The site on this hydrolase from Hymenobacter lapidiphilus posed a problem of mixed chemistry. Nonpolar side chains, which favor being covered, lay beside acidic ones, which are costly to take out of water without a polar partner. A short helical stretch nearby added prolines and a histidine, and one nanobody had to accommodate it all. No binding measurements enter this account; every structure and outcome is a prediction.

The target sequence was: MTPNRHGNYPCPCCGFYTLETPPDNTFDICPVCFWEDDGVQLGNPTYAGGANMLSLEQARQHFAQHGSCEPGMQPHVRRPLADELPD

The starting nanobody was: QVQLVESGGGLVQPGGSLRLSCAASGFTFSGASMNWYRQVPGQGLEWVTSISYDGSTKYADSVKGRFTVSRDNPKSTVSLQMNSLKPEDTGVYYCMALTYGERISRHWGQGTQVTVSS

Predicted starting complex, target first:
Amino acid sequence: MTPNRHGNYPCPCCGFYTLETPPDNTFDICPVCFWEDDGVQLGNPTYAGGANMLSLEQARQHFAQHGSCEPGMQPHVRRPLADELPD
Amino acid sequence: QVQLVESGGGLVQPGGSLRLSCAASGFTFSGASMNWYRQVPGQGLEWVTSISYDGSTKYADSVKGRFTVSRDNPKSTVSLQMNSLKPEDTGVYYCMALTYGERISRHWGQGTQVTVSS
């Protein structure tokens, strides 16, 4: 997995470069979409009910439509910062 | 250490009301975002409502117009006023806090039972 020029890694849900390390069961929460890095859900994209209510597949769709990984996170999200963008 | 303690649950008839409270300690409450979830029997967790640190709120469609979330920063509490209760509102209601520091963290309470039955 390739970081951007700022050394950040892409969130599996939203794709913005919000993670300081590669997603690998770190339980870090993306500050843009609020996806939590659950390695079981990363390895099994259809599995719901891990650290995140929605599966990764569902969360990606919800982000595309509504801007958060799941409905409950919508009031908490923010736009990506300049160093969180792809190159 | 972070603690979240829910209270105010109980048995109520359809059409009734309950007010849940979540008492928080161990973090700066005014900077945290607060959430209510429920565990419905035979189903996974269901998001109910959220109130962010800036007071922004959002409600699940199933509870809009019936439920009101509020926070009292001086008392470090978040409350859920539940009106026009229905049997499908039955479940264990959990408070969840999002704290902001170098990392965002989730903290869960232990839940309070709400039963809506005639």

Residues are numbered sequentially along each chain, without an antibody numbering scheme. In the starting model, the binder's CDR3 faced the target's strands, laying Leu98, Tyr100 and Ile104 against target Phe34 and pairing Arg103 and Arg106 with target Asp28 and Glu36. CDR1, CDR2 and framework Trp47 met the target's helical stretch from Pro71 to His76.

The first step, S105R/R106E in CDR3, gave a complex that was likely far looser than with the starting design. Binder Ser105 had only grazed target Ile29, but Arg106 had rested on Ile29, hydrogen-bonded to the Phe34 backbone and formed a salt bridge with Glu36. The variant could not be placed reliably on the target. A glutamate facing target Glu36 would plausibly be repelled, although this step did not separate the two swaps.

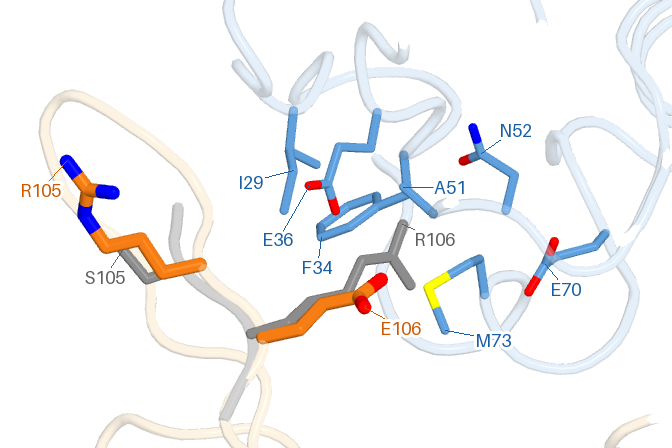
S105R/R106E is overlaid on the earlier pose near target Ile29, Phe34 and Glu36, with old side chains in gray, new ones in orange and target residues in blue. Dashes in these pictures mark polar contacts in a single prediction; some don't hold up in repeat predictions, and the text doesn't count them.

The predicted effect of K58S on binding, judged against the starting design, was an improvement. In CDR2, the lysine had lain along target Gln74 and Pro75, whereas the serine kept only Pro75. Binder Trp47 also traded target Pro71 for Pro75. Perhaps a long, flexible, charged side chain with no acidic partner cost more than it contributed. K58S was carried forward in the best design so far.

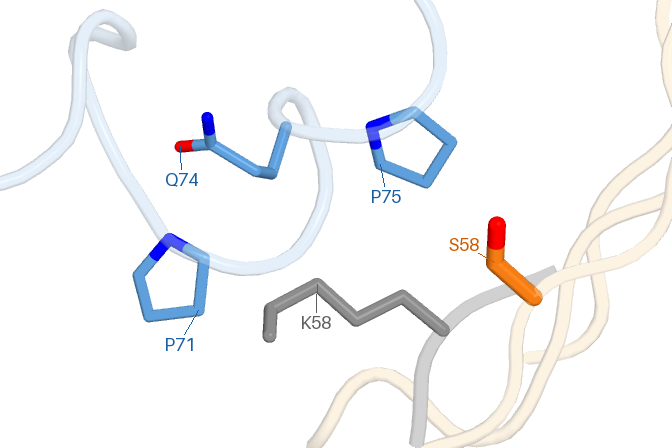
K58S is shown with target Pro71, Gln74 and Pro75.

Grafting I104L/R106W onto the best design so far was predicted to loosen its grip greatly. Binder Ile104 had nestled against target Ile29, Pro31 and Phe34, and leucine moved the branch point of that side chain. Tryptophan, meanwhile, offered target Glu36 no positive charge. No dependable binding geometry emerged, and either swap could have been responsible.

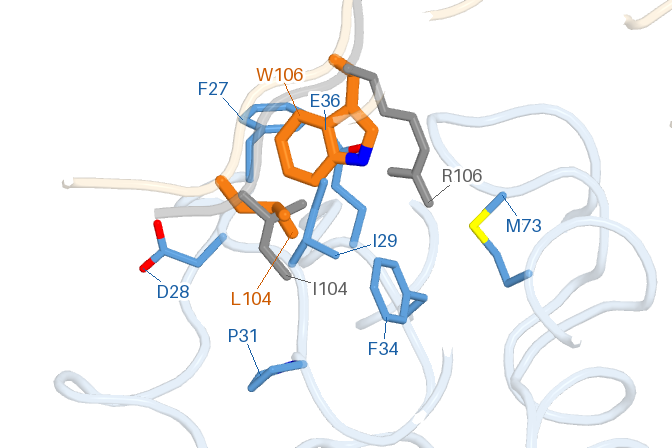
I104L/R106W is superimposed on the earlier pose beside target Ile29, Pro31, Phe34 and Glu36.

When S56T/L98I was introduced, the modelled complex was weaker. In CDR2, Thr56 brushed target Pro75, where the serine had made no lasting contact. In CDR3, Ile98 kept the leucine's contacts with target Phe34 and His76 and added Met73. Elsewhere, binder Ser33 engaged target His76 and binder Trp47 regained Pro71, but both Trp47 and Ser50 lost Pro75. The new contacts evidently did not ensure a better fit.

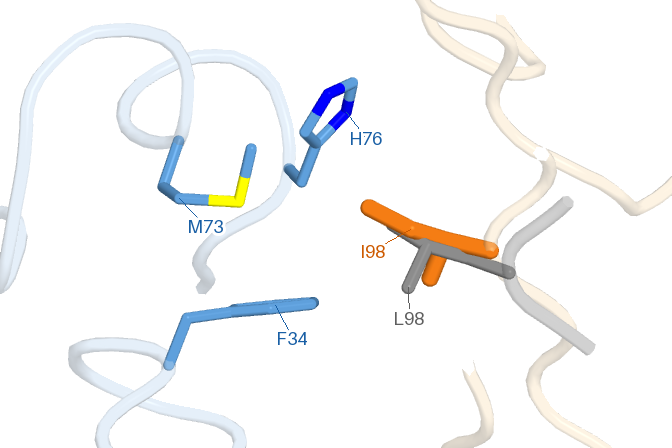
The L98I swap of this pair appears with target Phe34, Met73 and His76.

Applied to this binder, S33T was predicted to be severely detrimental. Ser33 in CDR1 had been in only slight contact with target His76, yet the threonine variant had no trustworthy docked position. The extra methyl group may have crowded the histidine or disturbed the loop, though so light a contact does not explain so large a loss.

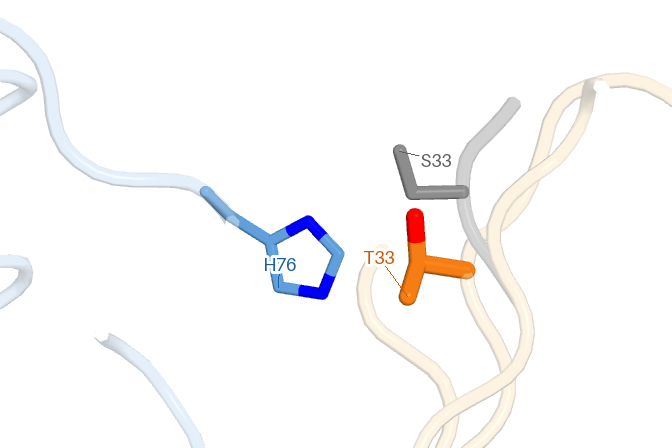
S33T is shown next to target His76.

Carrying L98I alone, the binder was expected to bind worse than the best design so far. Isoleucine still met target Phe34 and His76. Binder Ser50 gained a hydrogen bond to the target's Gly72 backbone and binder Trp47 gained Pro71, but both again lost Pro75. This swap was thus enough for a setback without S56T, possibly because branching next to the backbone fitted less well here.

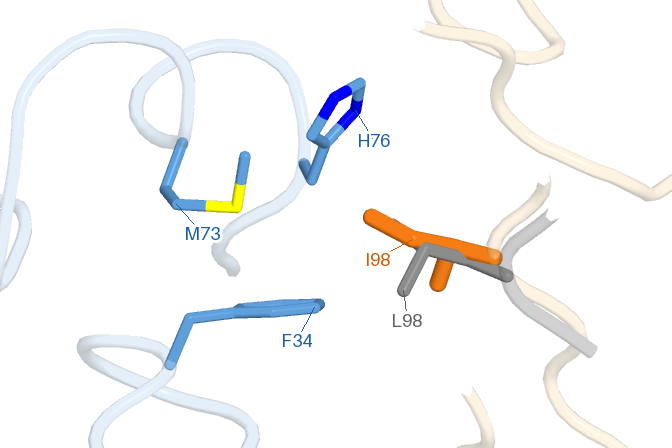
L98I is drawn with target Phe34, Met73 and His76.

The complex formed with the binder bearing I104Y/R106L was likely much looser than with the best design so far. Tyrosine put a large ring where binder Ile104 had fitted against target Ile29, Pro31 and Phe34, and leucine removed the charge facing target Glu36. The modelling found no convincing arrangement of the two proteins, and the pair alone could not distinguish crowding from the lost salt bridge.

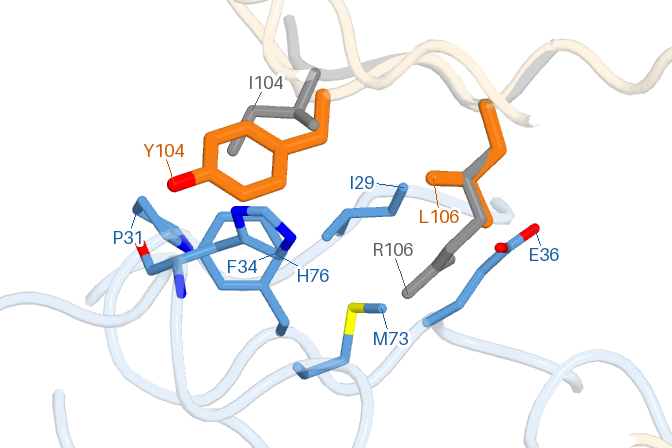
I104Y/R106L is placed on the earlier pose near target Ile29, Pro31, Phe34 and Glu36.

The computed effect of I104T on binding was a large reduction. Threonine kept target Ile29 but no longer reached Pro31 or Phe34, and a new hydrogen bond from binder Arg106 to the target's Ala51 backbone did not compensate. Threonine branches like isoleucine but is shorter and polar, which suggested that this patch needed a fuller hydrocarbon cover.

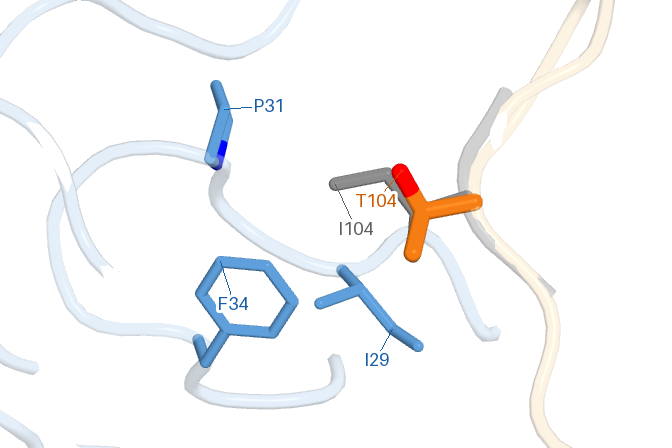
I104T is shown against target Ile29, Pro31 and Phe34.

Adding S52F/I104L was predicted to weaken the binder's grip sharply. Ser52 in CDR2 had just skimmed target Pro75 and His76, and phenylalanine brought far more bulk, while leucine again reshaped the side chain facing target Ile29, Pro31 and Phe34. The variant's placement was too uncertain to interpret. Both designs containing I104L had now fared badly, but each carried another swap, so leucine's own effect remained unknown.

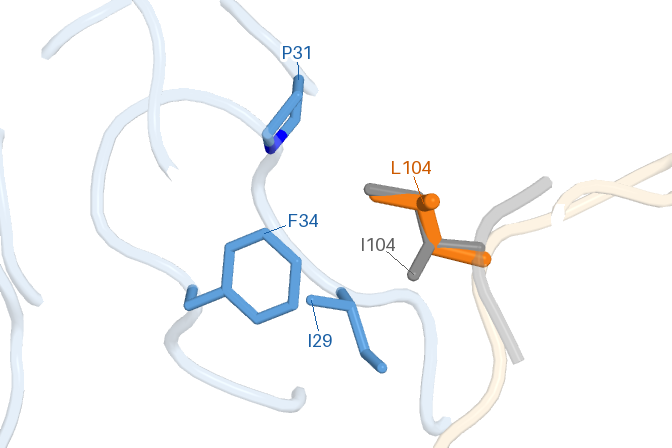
The I104L swap of this pair is drawn with target Ile29, Pro31 and Phe34.

With R103V introduced, the predicted complex was weaker. Binder Arg103 in CDR3 had formed a salt bridge with target Asp28, whereas the short, uncharged valine made no persistent contact. Binder Trp47 also shifted from target Pro75 to Pro71. The simplest inference was that Asp28 had been left without a positive partner.

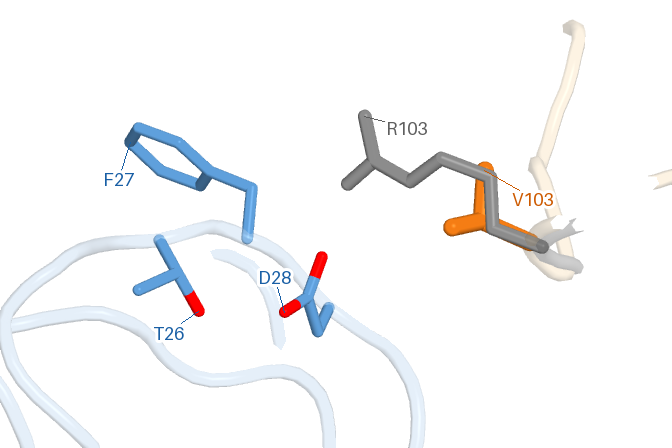
R103V appears beside target Thr26, Phe27 and Asp28.

On its own, R106L was predicted to be highly detrimental to binding. Leucine could supply neither the arginine's salt bridge to target Glu36 nor its side-chain hydrogen bond to the Phe34 backbone, and no credible bound model resulted. This swap could therefore have accounted for the poor showing of I104Y/R106L, leaving the tyrosine's effect unresolved.

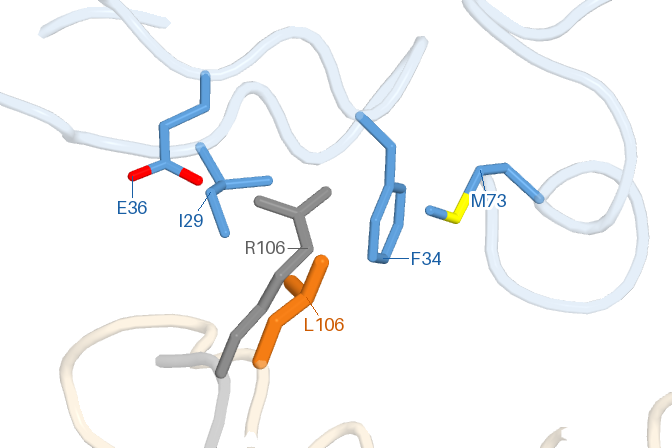
R106L is shown with target Ile29, Phe34 and Glu36.

Carrying S52E, the binder was expected to bind less well than the best design so far. The glutamate pressed against target Pro75 and hydrogen-bonded to His76, both of which the serine had scarcely reached. The contacts do not explain the decline, but partly burying a carboxylate may have cost more than the hydrogen bond returned.

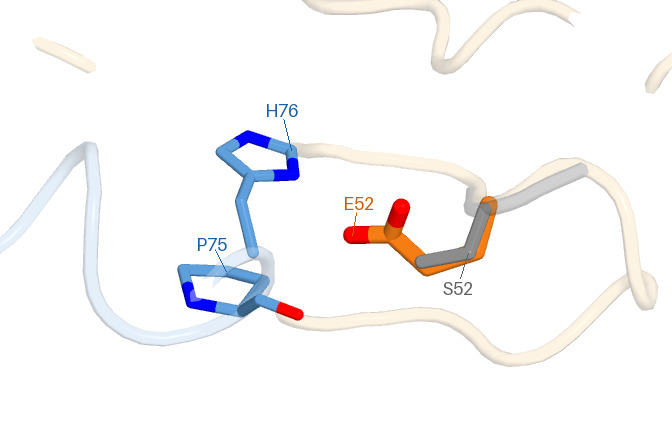
S52E is drawn alongside target Pro75 and His76.

The complex with the binder bearing R106K was likely tighter than with the best design so far. Lysine kept the contact with target Ile29 and the salt bridge to Glu36, while its backbone partner on the target became Ala51 instead of Phe34. Given the results with glutamate, tryptophan and leucine, positive charge appeared to matter here, and the smaller ammonium group may have fitted better than arginine's flat guanidinium. Binder Trp47 moved from target Pro75 to Pro71, a shift also seen in less favored designs. R106K was kept alongside K58S.

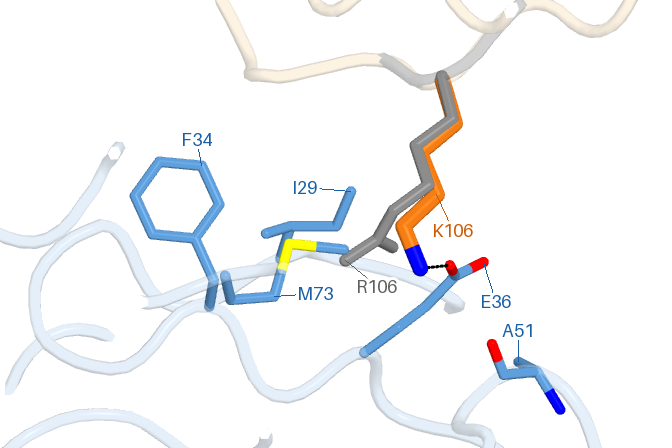
R106K is shown among target Ile29, Phe34, Glu36 and Ala51.

The predicted effect of R103H/S105R, judged against the best design so far, was an improvement. Binder Arg103 had by now been making a hydrogen bond to the target's Phe27 backbone as well as its salt bridge to Asp28. His103 only lightly met target Glu20 and Asp28, but Arg105 took over both interactions, replacing a serine that had hardly engaged target Ile29. Unlike R103V, this pair left Asp28 a positive partner, perhaps at a better angle. Neither swap was tried alone, and both were carried forward. The result also pointed toward R106E as the likelier problem in the first step.

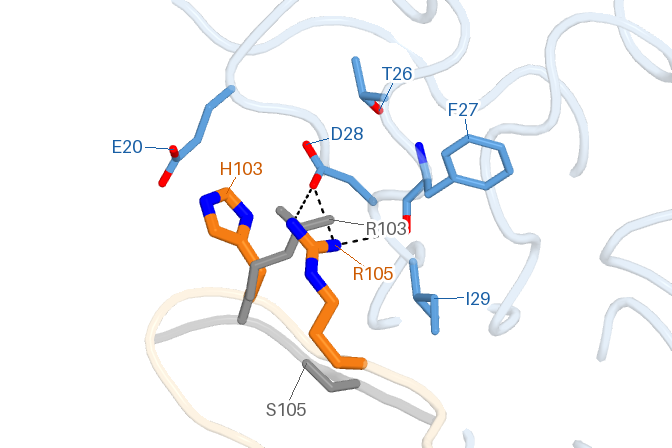
R103H/S105R is drawn with target Glu20, Phe27, Asp28 and Ile29.

Grafting L98I onto this updated design was predicted to loosen its grip. As before, isoleucine met target Phe34 and His76 just as leucine had, so the contacts offered no explanation. The recurring setback suggested a preference for leucine's shape that survived the other changes in CDR3.

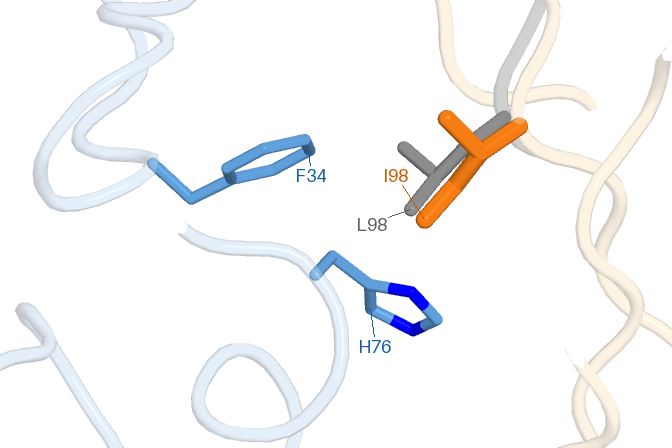
L98I appears with target Phe34 and His76.

When S52I was introduced, the modelled complex was about as tight as before. Like serine, isoleucine stayed at the margin of target Pro75 and His76. Binder Tyr37 gained contact with target Met53, and binder Trp47 with Pro75, to no clear benefit. Position 52 apparently tolerated this uncharged side chain better than glutamate, but the swap was not kept.

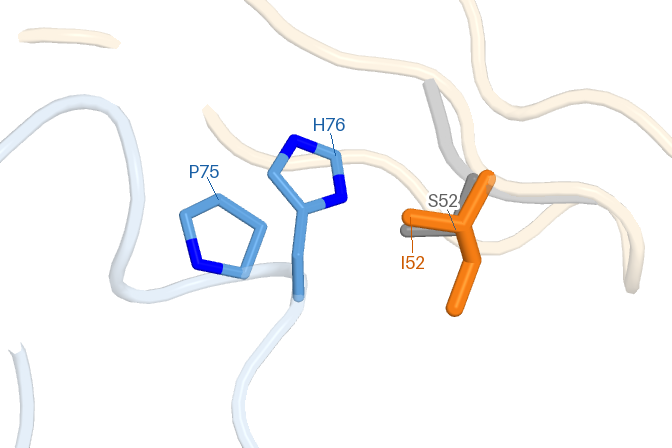
S52I is shown near target Pro75 and His76.

The best design overall carried K58S/R103H/S105R/R106K. It was predicted to bind far better than the starting nanobody, and its interface was modelled with confidence.

Its sequence was: QVQLVESGGGLVQPGGSLRLSCAASGFTFSGASMNWYRQVPGQGLEWVTSISYDGSTSYADSVKGRFTVSRDNPKSTVSLQMNSLKPEDTGVYYCMALTYGEHIRKHWGQGTQVTVSS

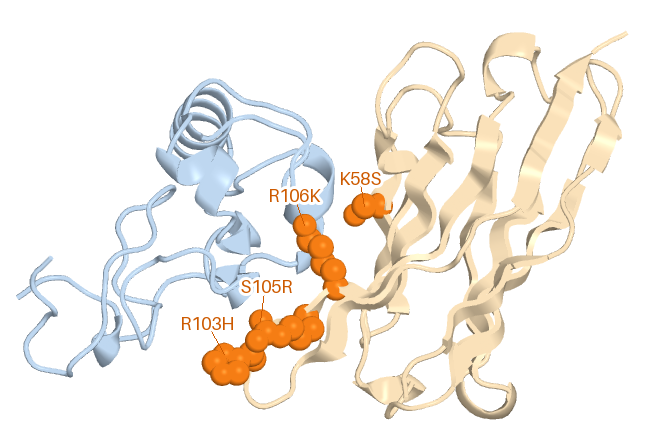
The whole final complex is shown with the target in pale blue, the binder in pale orange and the side chains that differ from the start as orange spheres.

For this target, the predictions favored a nonpolar CDR3 center flanked by positive charges. Binder Ile104 covered target Ile29, Pro31 and Phe34, and binder Leu98 spanned Phe34 and His76. Each of the two target acids was best given a cation that also reached a backbone group: binder Arg105, accompanied by His103, for Asp28 and Phe27, and binder Lys106 for Glu36 and Ala51. Along the target's helical stretch, small polar side chains served well, with binder Asn35 hydrogen-bonding to His76 and binder Ser50 and Ser58 resting on Pro75. Framework Trp47 and Leu45 covered target Gly72 and Met53.

The predictions argued against removing the positive charge at binder position 106 or leaving target Asp28 unpaired. They also disfavored threonine at binder positions 33 and 104, isoleucine at 98 and glutamate at 52. Above all, they favored side chains of matching charge and shape over those that merely added contacts.